Improving a minibinder against a CheY-like chemotaxis protein

The target, a CheY-like chemotaxis protein from Gammaproteobacteria: METRTVLIVDDSSGDRLVIRRAFERTRRDIKLVELIDGEELVDYVERKIPFKDVVSYPEPDLILLDINMRRLDGKQALKLLRSKPEYTDVPVVMLTTSSREKDINESYEQGCTDYITKPENFKDFMQAITNVCAYLDNPAAAAT

The starting minibinder, 66 residues long: QKGPLIIVFADSRAIFDRIVALGKEKGAKSQDLGYSGEKVQILVEFPPSFTEAEVERVEDQMNALN

Folding the sequences together gives this model.
């Protein structure tokens, strides 16, 4: 009964809500931690205040990362995250409104695990969340 | 215990208010998701008793308000 931890990194409270509701409907026993931008993600992984308590803020098993965020954008955050040895293998899925080829290519170059354009309807959001949850069991399995 | 969820887009705040009111008439709950581009995004949760067909009919009515 090991609870997995997923970080949702997105500056849109509406999008975080949709993602949270999609996780609730997939019936996974998952701890969700919501972060509002790339700087909070960096603070989280560097264990800065308020993220020092690993019981409240566990090591992540999956990171869902938006690109278009204020302050530190998702591609910059991904690059910084991957520069840390302890985050070389953690699955990072870009979940973002952008479908631009440049954003896709740069994200994979920087080491994202997968790239998903945010769906416009809730049914497709649930399917996307189901797909990324495969990375929680086997980081390599989501190749399908 | 949880009913069907849909995402609806409103072309304006005035249309958003109309969509929320229509949902309320059907017993649905609505959450303001903020702007997605120039449109307002709405998460609508229907009562658990609603069938897929009933949700689709109400969704069509909501979209027609645009």
């Amino acid at each position: 009964m090991e609870t997995r931890t997923v970080l949702i990194v997105d500056d849109s409270s509406g999008d975080r809500l949709v993602i949270r509701r999609a996780f609730e409907r997939t019936r996974r026993d998952i701890k969700l931690v919501e972060l509002i931008d790339g700087e909070e993600l960096v603070d989280y992984v560097e264990r800065k205040i308020p993220f020092k308590d690993v019981v409240s803020y566990p090591e992540p098993d999956l990171i869902l990362l938006d690109i278009n965020m204020r302050r530190l954008d998702g591609k910059q955050a991904l690059k910084l995250l991957r520069s840390k040895p302890e985050y070389t293998d953690v699955p990072v899925v870009m979940l973002t409104t952008s479908s631009r080829e440049k954003d896709i290519n740069e994200s994979y170059e920087q080491g994202c695990t997968d790239y998903i354009t945010k769906p416009e309807n809730f049914k497709d959001f649930m399917q996307a969340i189901t797909n990324v949850c495969a990375y929680l069991d086997n980081p390599a399995a989501a190749a399908t | 215990q949880k009913g069907p969820l849909i995402i609806v887009f409103a072309d304006s705040r005035a249309i958003f208010d109309r969509i929320v009111a229509l949902g309320k008439e059907k017993g649905a709950k609505s959450q303001d998701l903020g702007y997605s581009g120039e449109k307002v995004q709405i998460l609508v949760e229907f009562p658990p008793s609603f069938t897929e067909a009933e949700v689709e009919r109400v969704e069509d009515q909501m979209n027609a308000l645009n």

The site combines a target helix carrying G14, D15, L17, V18, R21, E24 and R25 with a patch formed by E120, N121, F122 and F125. The binder lays three strands across it. Nothing here is assayed: a model predicts every structure and every effect on binding. Each step mutates the baseline, the best binder so far.

Problem 1. Binder K2 touches target R25, I7 meets target V18, N121, F122 and F125, F9 rests on target E120, and E45 forms salt bridges with target R21 and R25. Would K2R, I7M, F9W and E45I be expected to mature affinity?

Solution. No, predicted affinity erodes sharply. No reliable pose emerges, though losing the salt bridges is a plausible cost.

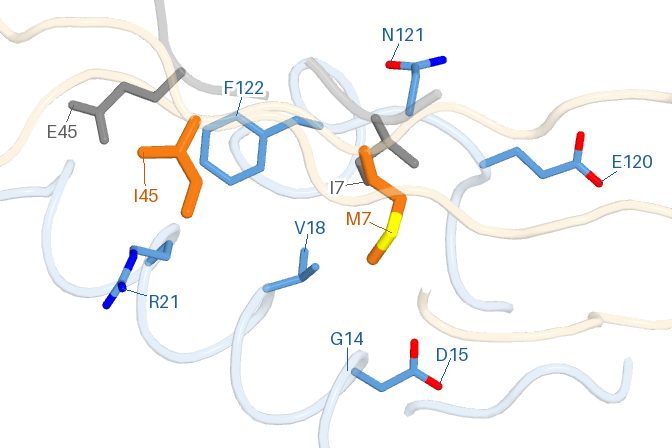
I7M and E45I near target V18, R21 and F122, with old side chains gray, new ones orange and target residues blue. Only one of the repeated predictions is pictured each time, with dashes for its possible hydrogen bonds; only those that persist from model to model count as bonds in the text.

Problem 2. Binder K2 and the G3 backbone hold target R25, L33 covers target G14, L17 and V18, and E52 pairs with target K123. Briefly: K2N, G3A, L33F and E52D, and predicted binding?

Solution. They impair it greatly, leaving the placement uncertain. Phenylalanine may be too bulky against the helix.

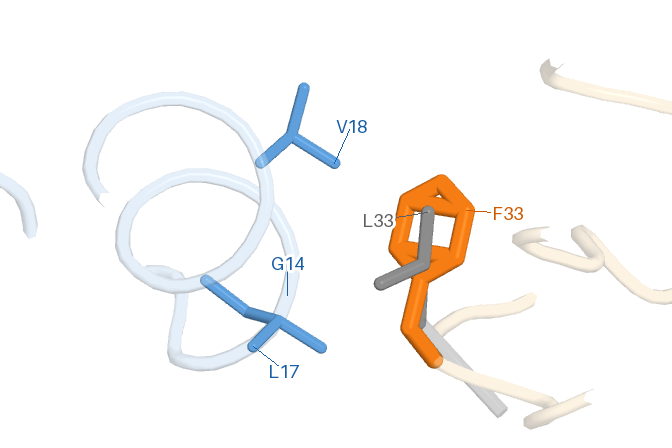
L33F beside target G14, L17 and V18.

Problem 3. Binder K2 touches target R25, Q31 meets target L17 and hydrogen-bonds to R21, and A28 and G34 lack steady contacts. Do K2D, A28V, Q31M and G34A leave predicted binding unchanged?

Solution. No, it goes down. Binder D2 gains salt bridges to target R25 and R28, and D32 to target R21, but M31 and L33 lose hold of the helix. Lost packing may outweigh the new pairs.

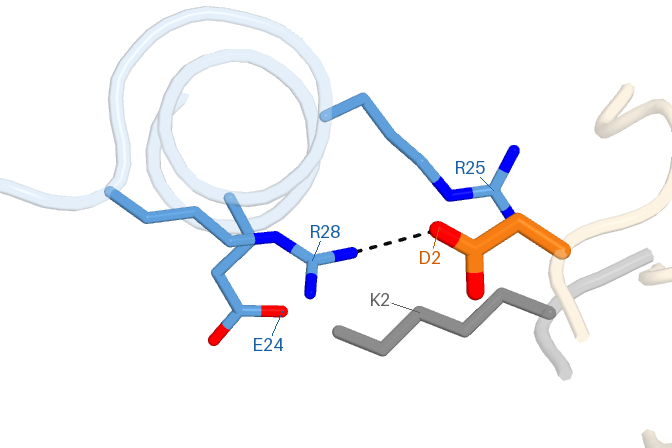
K2D with target E24, R25 and R28.

Problem 4. Binder L5 lies against target R21, R25 and F122, I7 reaches target V18 and both phenylalanines, and E45 pairs with both arginines. Would L5I, I7N and E45D be expected to mature affinity?

Solution. No, computed affinity erodes. Binder N7 hydrogen-bonds to the target backbone but loses V18 and F125, while I5 loses target R21 and D45 loses target R25. Poorer nonpolar coverage and a shorter acid may both matter.

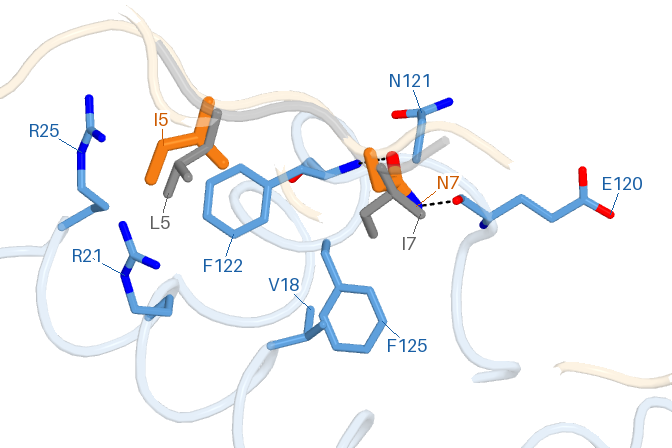
I7N and L5I among target V18, R21, F122 and F125.

Problem 5. Binder K2 touches target R25, F9 target E120, and L33 target G14, L17 and V18. Briefly: K2R, F9D and L33V, and modelled binding?

Solution. They impair it severely, with no dependable pose. Aspartate may repel target E120.

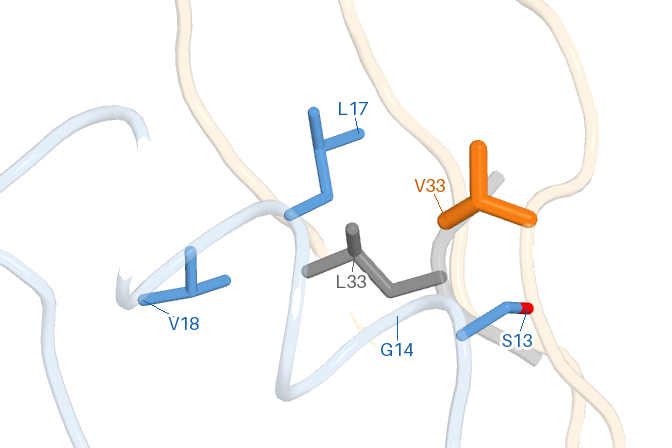
L33V facing target G14, L17 and V18.

Problem 6. Binder K2 and the first strand's L5, I7 and F9 span the target from R25 past F122 to E120. Do K2Y, L5E, I7H and F9R leave predicted binding unchanged?

Solution. No, it plunges, and the contacts cannot be trusted. The strand probably becomes too polar for target V18 and F122.

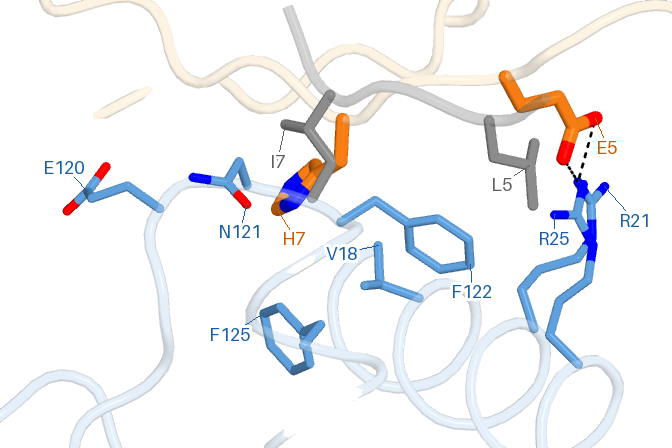
I7H and L5E near target V18, R21 and F122.

Problem 7. Binder G3 bonds to target R25, L33 and L43 lie on that same helix, and E52 pairs with target K123. Would G3S, L33R, L43Q and E52K be expected to mature affinity?

Solution. No, predicted affinity erodes badly, and the binder finds no clear seat. Replacing two leucines with polar residues likely spoils hydrophobic packing.

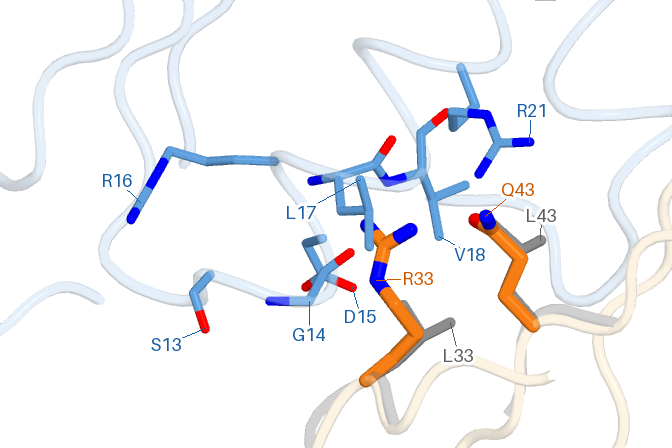
L33R and L43Q overlaid on the earlier pose, near target L17, V18 and R21.

Problem 8. Binder D32 and S36 on the second strand have no steady partners, and Q41 on the third grazes target D15. Briefly: D32E, S36D and Q41R, and predicted binding?

Solution. They improve it, and all three enter the baseline. Binder R41 forms a salt bridge with target D15, the likeliest cause, though it is not tested alone. Binder E32 stays free, D36 sits near the like charge of target E120, L43 gains target L17, and I7 loses target F125.

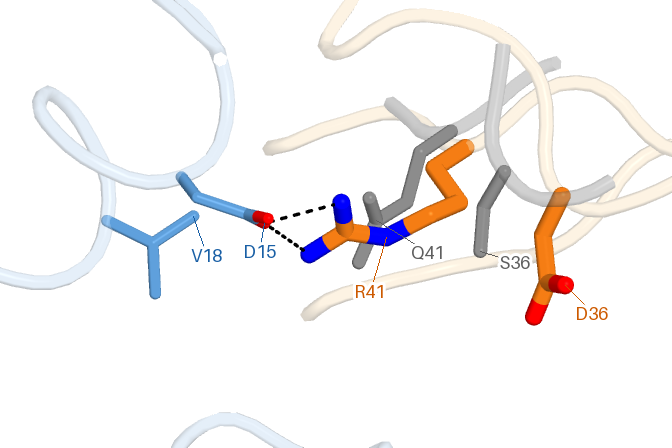
Q41R and S36D, with target D15 and V18.

Problem 9. Binder L5 contacts target R21, R25 and F122, L33 covers the helix, and E45 now pairs with target R25. Do L5F, L33V and E45Q leave computed binding unchanged?

Solution. No, it falls steeply, without a convincing pose. Crowding at position 5 and neutralizing the acid are both suspects.

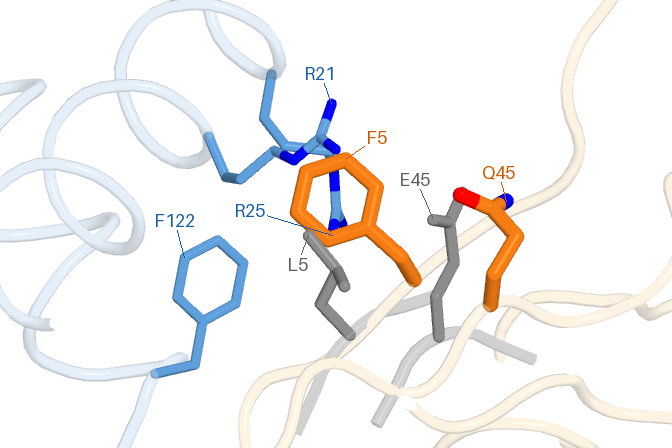
L5F and E45Q by target R21, R25 and F122.

Problem 10. Binder K2 now pairs with target E24, while L5, I7 and L33 cover target L17, V18 and F122 between them. Would K2R, L5Y, I7F and L33R be expected to mature affinity?

Solution. No, modelled affinity erodes heavily. The complex is unresolved, but larger side chains may hold the sheet away.

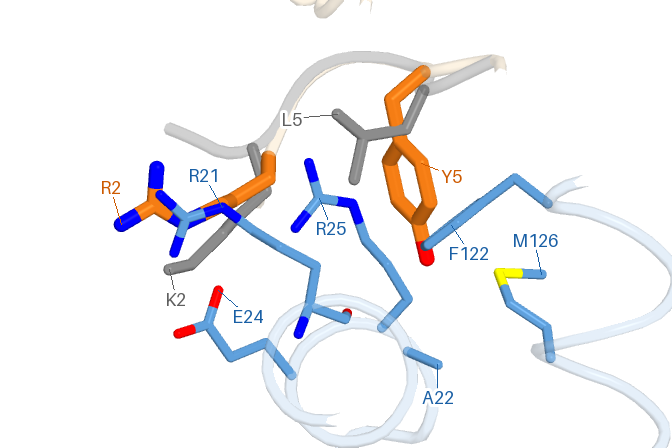
K2R and L5Y overlaid on the earlier pose, near target E24, R25 and F122.

Problem 11. Binder K2 pairs with target E24, R41 with target D15, and L43 touches target L17. Briefly: K2R, R41E and L43E, and predicted binding?

Solution. They impair it greatly, and no firm pose remains. Binder E41 would presumably repel target D15, and E43 would put charge against a leucine.

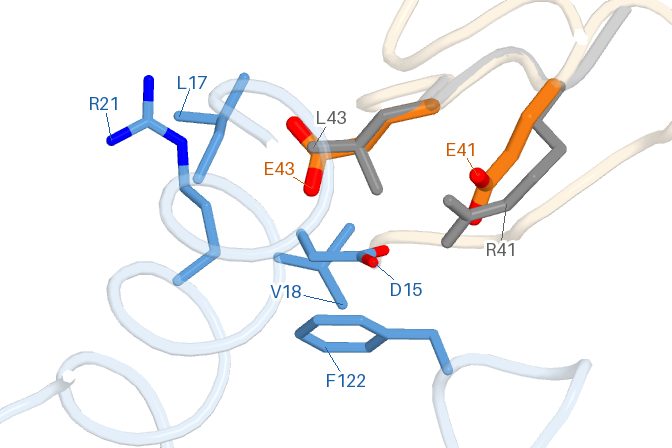
R41E and L43E overlaid on the earlier pose, near target D15, L17 and R21.

Problem 12. Binder K2 and G3 meet target R25, L33 covers target G14, L17 and V18, and R41 pairs with target D15. Do K2W, G3D, L33Y and R41K leave modelled binding unchanged?

Solution. No, it drops far, with the placement in doubt. As in step 2, a ring may not fit position 33, or the loop may need glycine's flexibility.

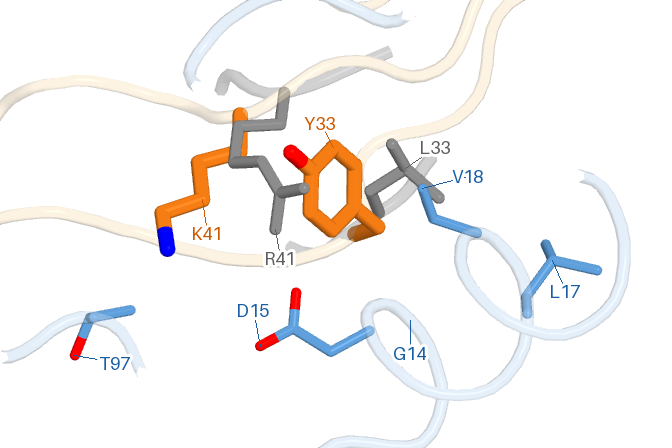
L33Y and R41K near target G14, D15, L17 and V18.

Problem 13. Binder L5 rests on target R21, R25 and F122, L33 on the helix, and R41 pairs with target D15. Would L5G, L33V and R41K be expected to mature affinity?

Solution. No, predicted affinity erodes sharply. Binder V33 and K41 keep their partners, but G5 only brushes target F122. Glycine removes packing and may destabilize the strand.

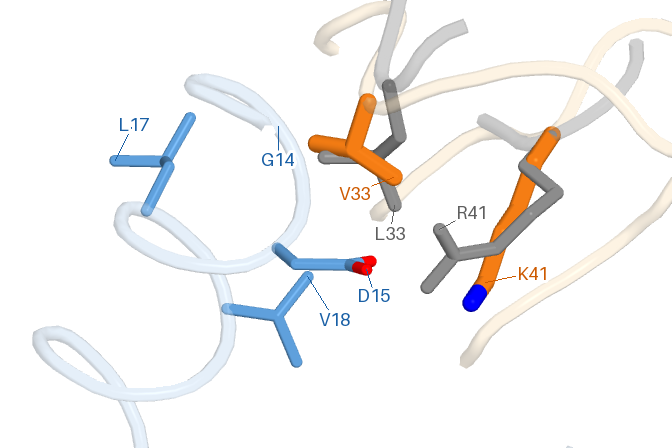
L33V and R41K with target G14, D15, L17 and V18.

Problem 14. Binder I7 touches target V18, N121 and F122, L33 the helix, and R41 target D15. Briefly: I7F, L33A and R41M, and computed binding?

Solution. They impair it severely, giving no trustworthy complex. Methionine cannot form the salt bridge, and the two size changes may spoil the fit.

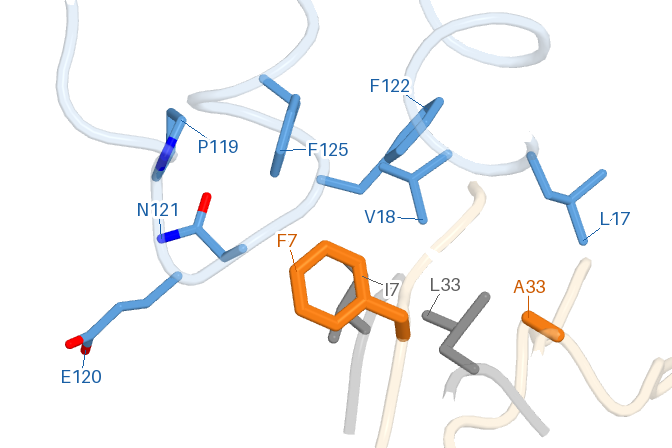
I7F and L33A near target L17, V18, N121 and F122.

Problem 15. Binder Q31 meets target L17 and R21, L33 covers target G14, L17 and V18, and V55 has no steady target contact. Do Q31A, L33S and V55T leave predicted binding unchanged?

Solution. No, it goes far down. Binder A31 loses contact and S33 merely grazes target L17. A new salt bridge from binder E32 to target R21 apparently cannot compensate, echoing step 3.

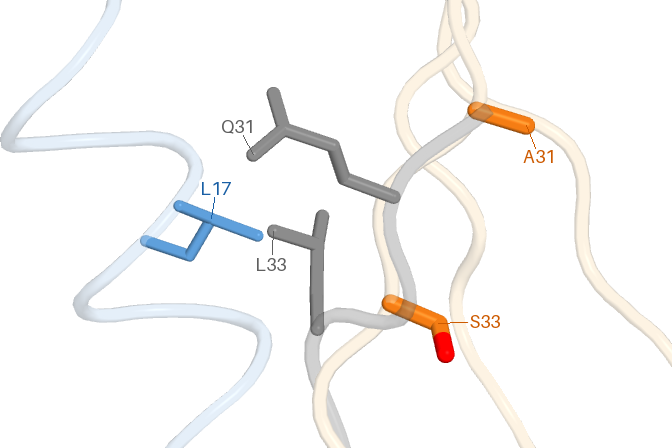
L33S and Q31A by target L17, with the old binder overlaid on the new pose.

Problem 16. Binder K2 pairs with target E24 beside R25, R41 with target D15, and helix residues A53 and D60 have no steady partners. Would K2R, R41K, A53E and D60E be expected to mature affinity?

Solution. No, modelled affinity erodes. Both salt bridges survive, so the contacts do not explain the loss.

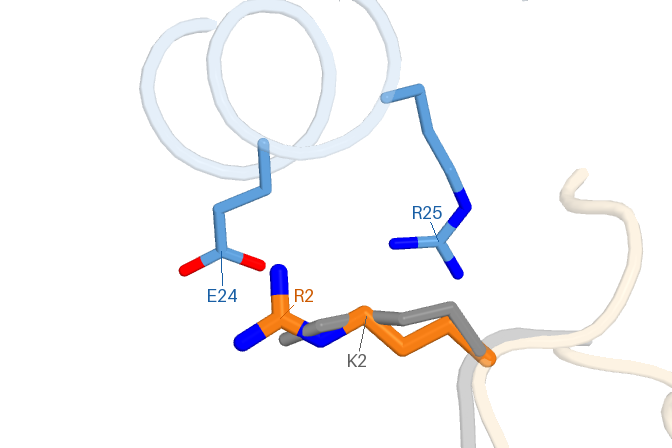
K2R beside target E24 and R25.

Problem 17. Binder K2 pairs with target E24, L5 and L33 cover target F122 and the helix, and F9 skims target E120. Briefly: K2W, L5D, F9H and L33Q, and predicted binding?

Solution. They impair it greatly, and no pose is credible. Two leucines again turn polar, probably sacrificing hydrophobic contact.

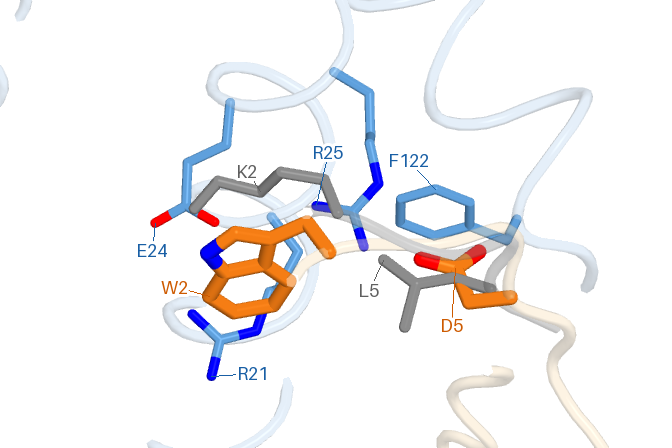
L5D and K2W overlaid on the earlier pose, near target E24, R25 and F122.

Problem 18. Binder K2 pairs with target E24 but adjoins positive R25, L5 touches target R21, R25 and F122, and D11 and E56 lack steady contacts. Do K2D, L5A, D11E and E56K leave predicted binding unchanged?

Solution. No, it goes up, and all four join the baseline. Binder D2 rests on target R25, though near negative E24. Binder A5 keeps only target F122, which L43 now also reaches, and Q31 loses its hydrogen bond to target R21. The smaller alanine may let the sheet settle better.

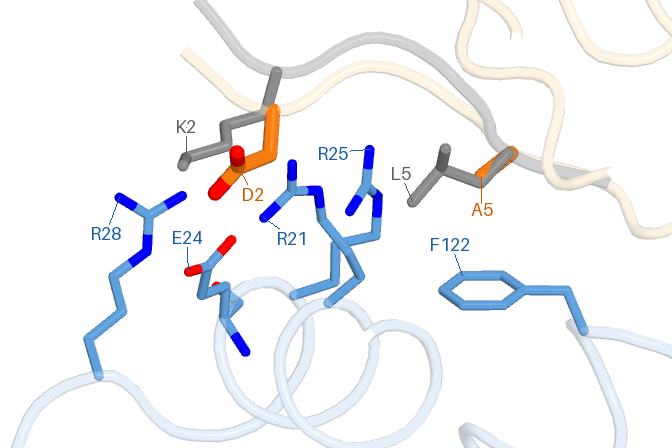
K2D and L5A with target E24, R25 and F122.

Problem 19. Binder A5 touches target F122, while helix residues E59 and D60 have no steady partners. Would A5L, E59K and D60E be expected to mature affinity?

Solution. No, predicted affinity erodes. Binder L5 regains target R21 and R25, but L43 loses target F122. This supports a role for alanine, although the helix mutations may contribute.

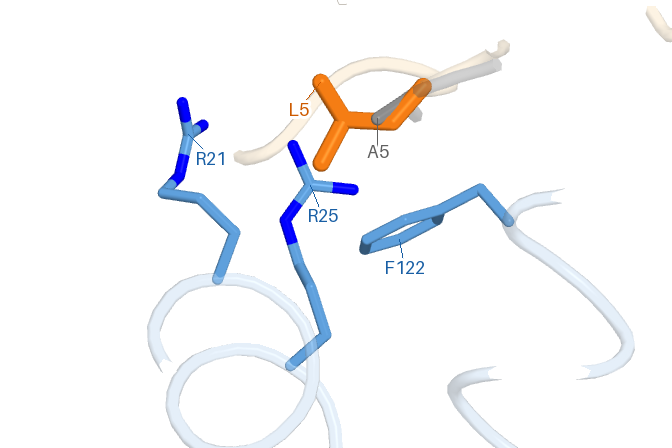
A5L against target R21, R25 and F122.

The best design comes from step 18 and is predicted to bind far better than the start. It carries K2D, L5A, D11E, D32E, S36D, Q41R and E56K: QDGPAIIVFAESRAIFDRIVALGKEKGAKSQELGYDGEKVRILVEFPPSFTEAEVKRVEDQMNALN

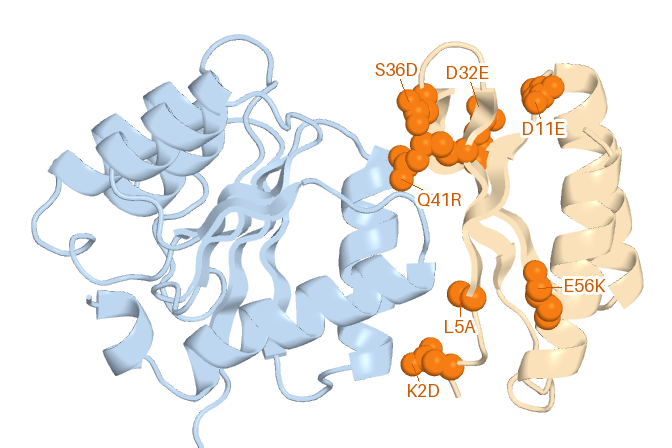
The final complex, with the target pale blue, the binder pale orange and side chains changed from the start as orange spheres.

What does this target want? The predictions favor an aliphatic sheet face: binder I7 on target V18 and F122, L33 on target G14 and V18, L43 on target L17, R21 and F122, and probably a small alanine at position 5. Around it they favor binder R41 opposite target D15, E45 opposite target R21 and R25, Q31 on target L17, and D2 and G3 beside target R25.

They disfavor polar or aromatic replacements in that aliphatic center, glycine at position 5, losing the charges at 41 and 45, and trading helix packing for extra salt bridges. Because mutations always come in groups here, each single-position preference remains an inference.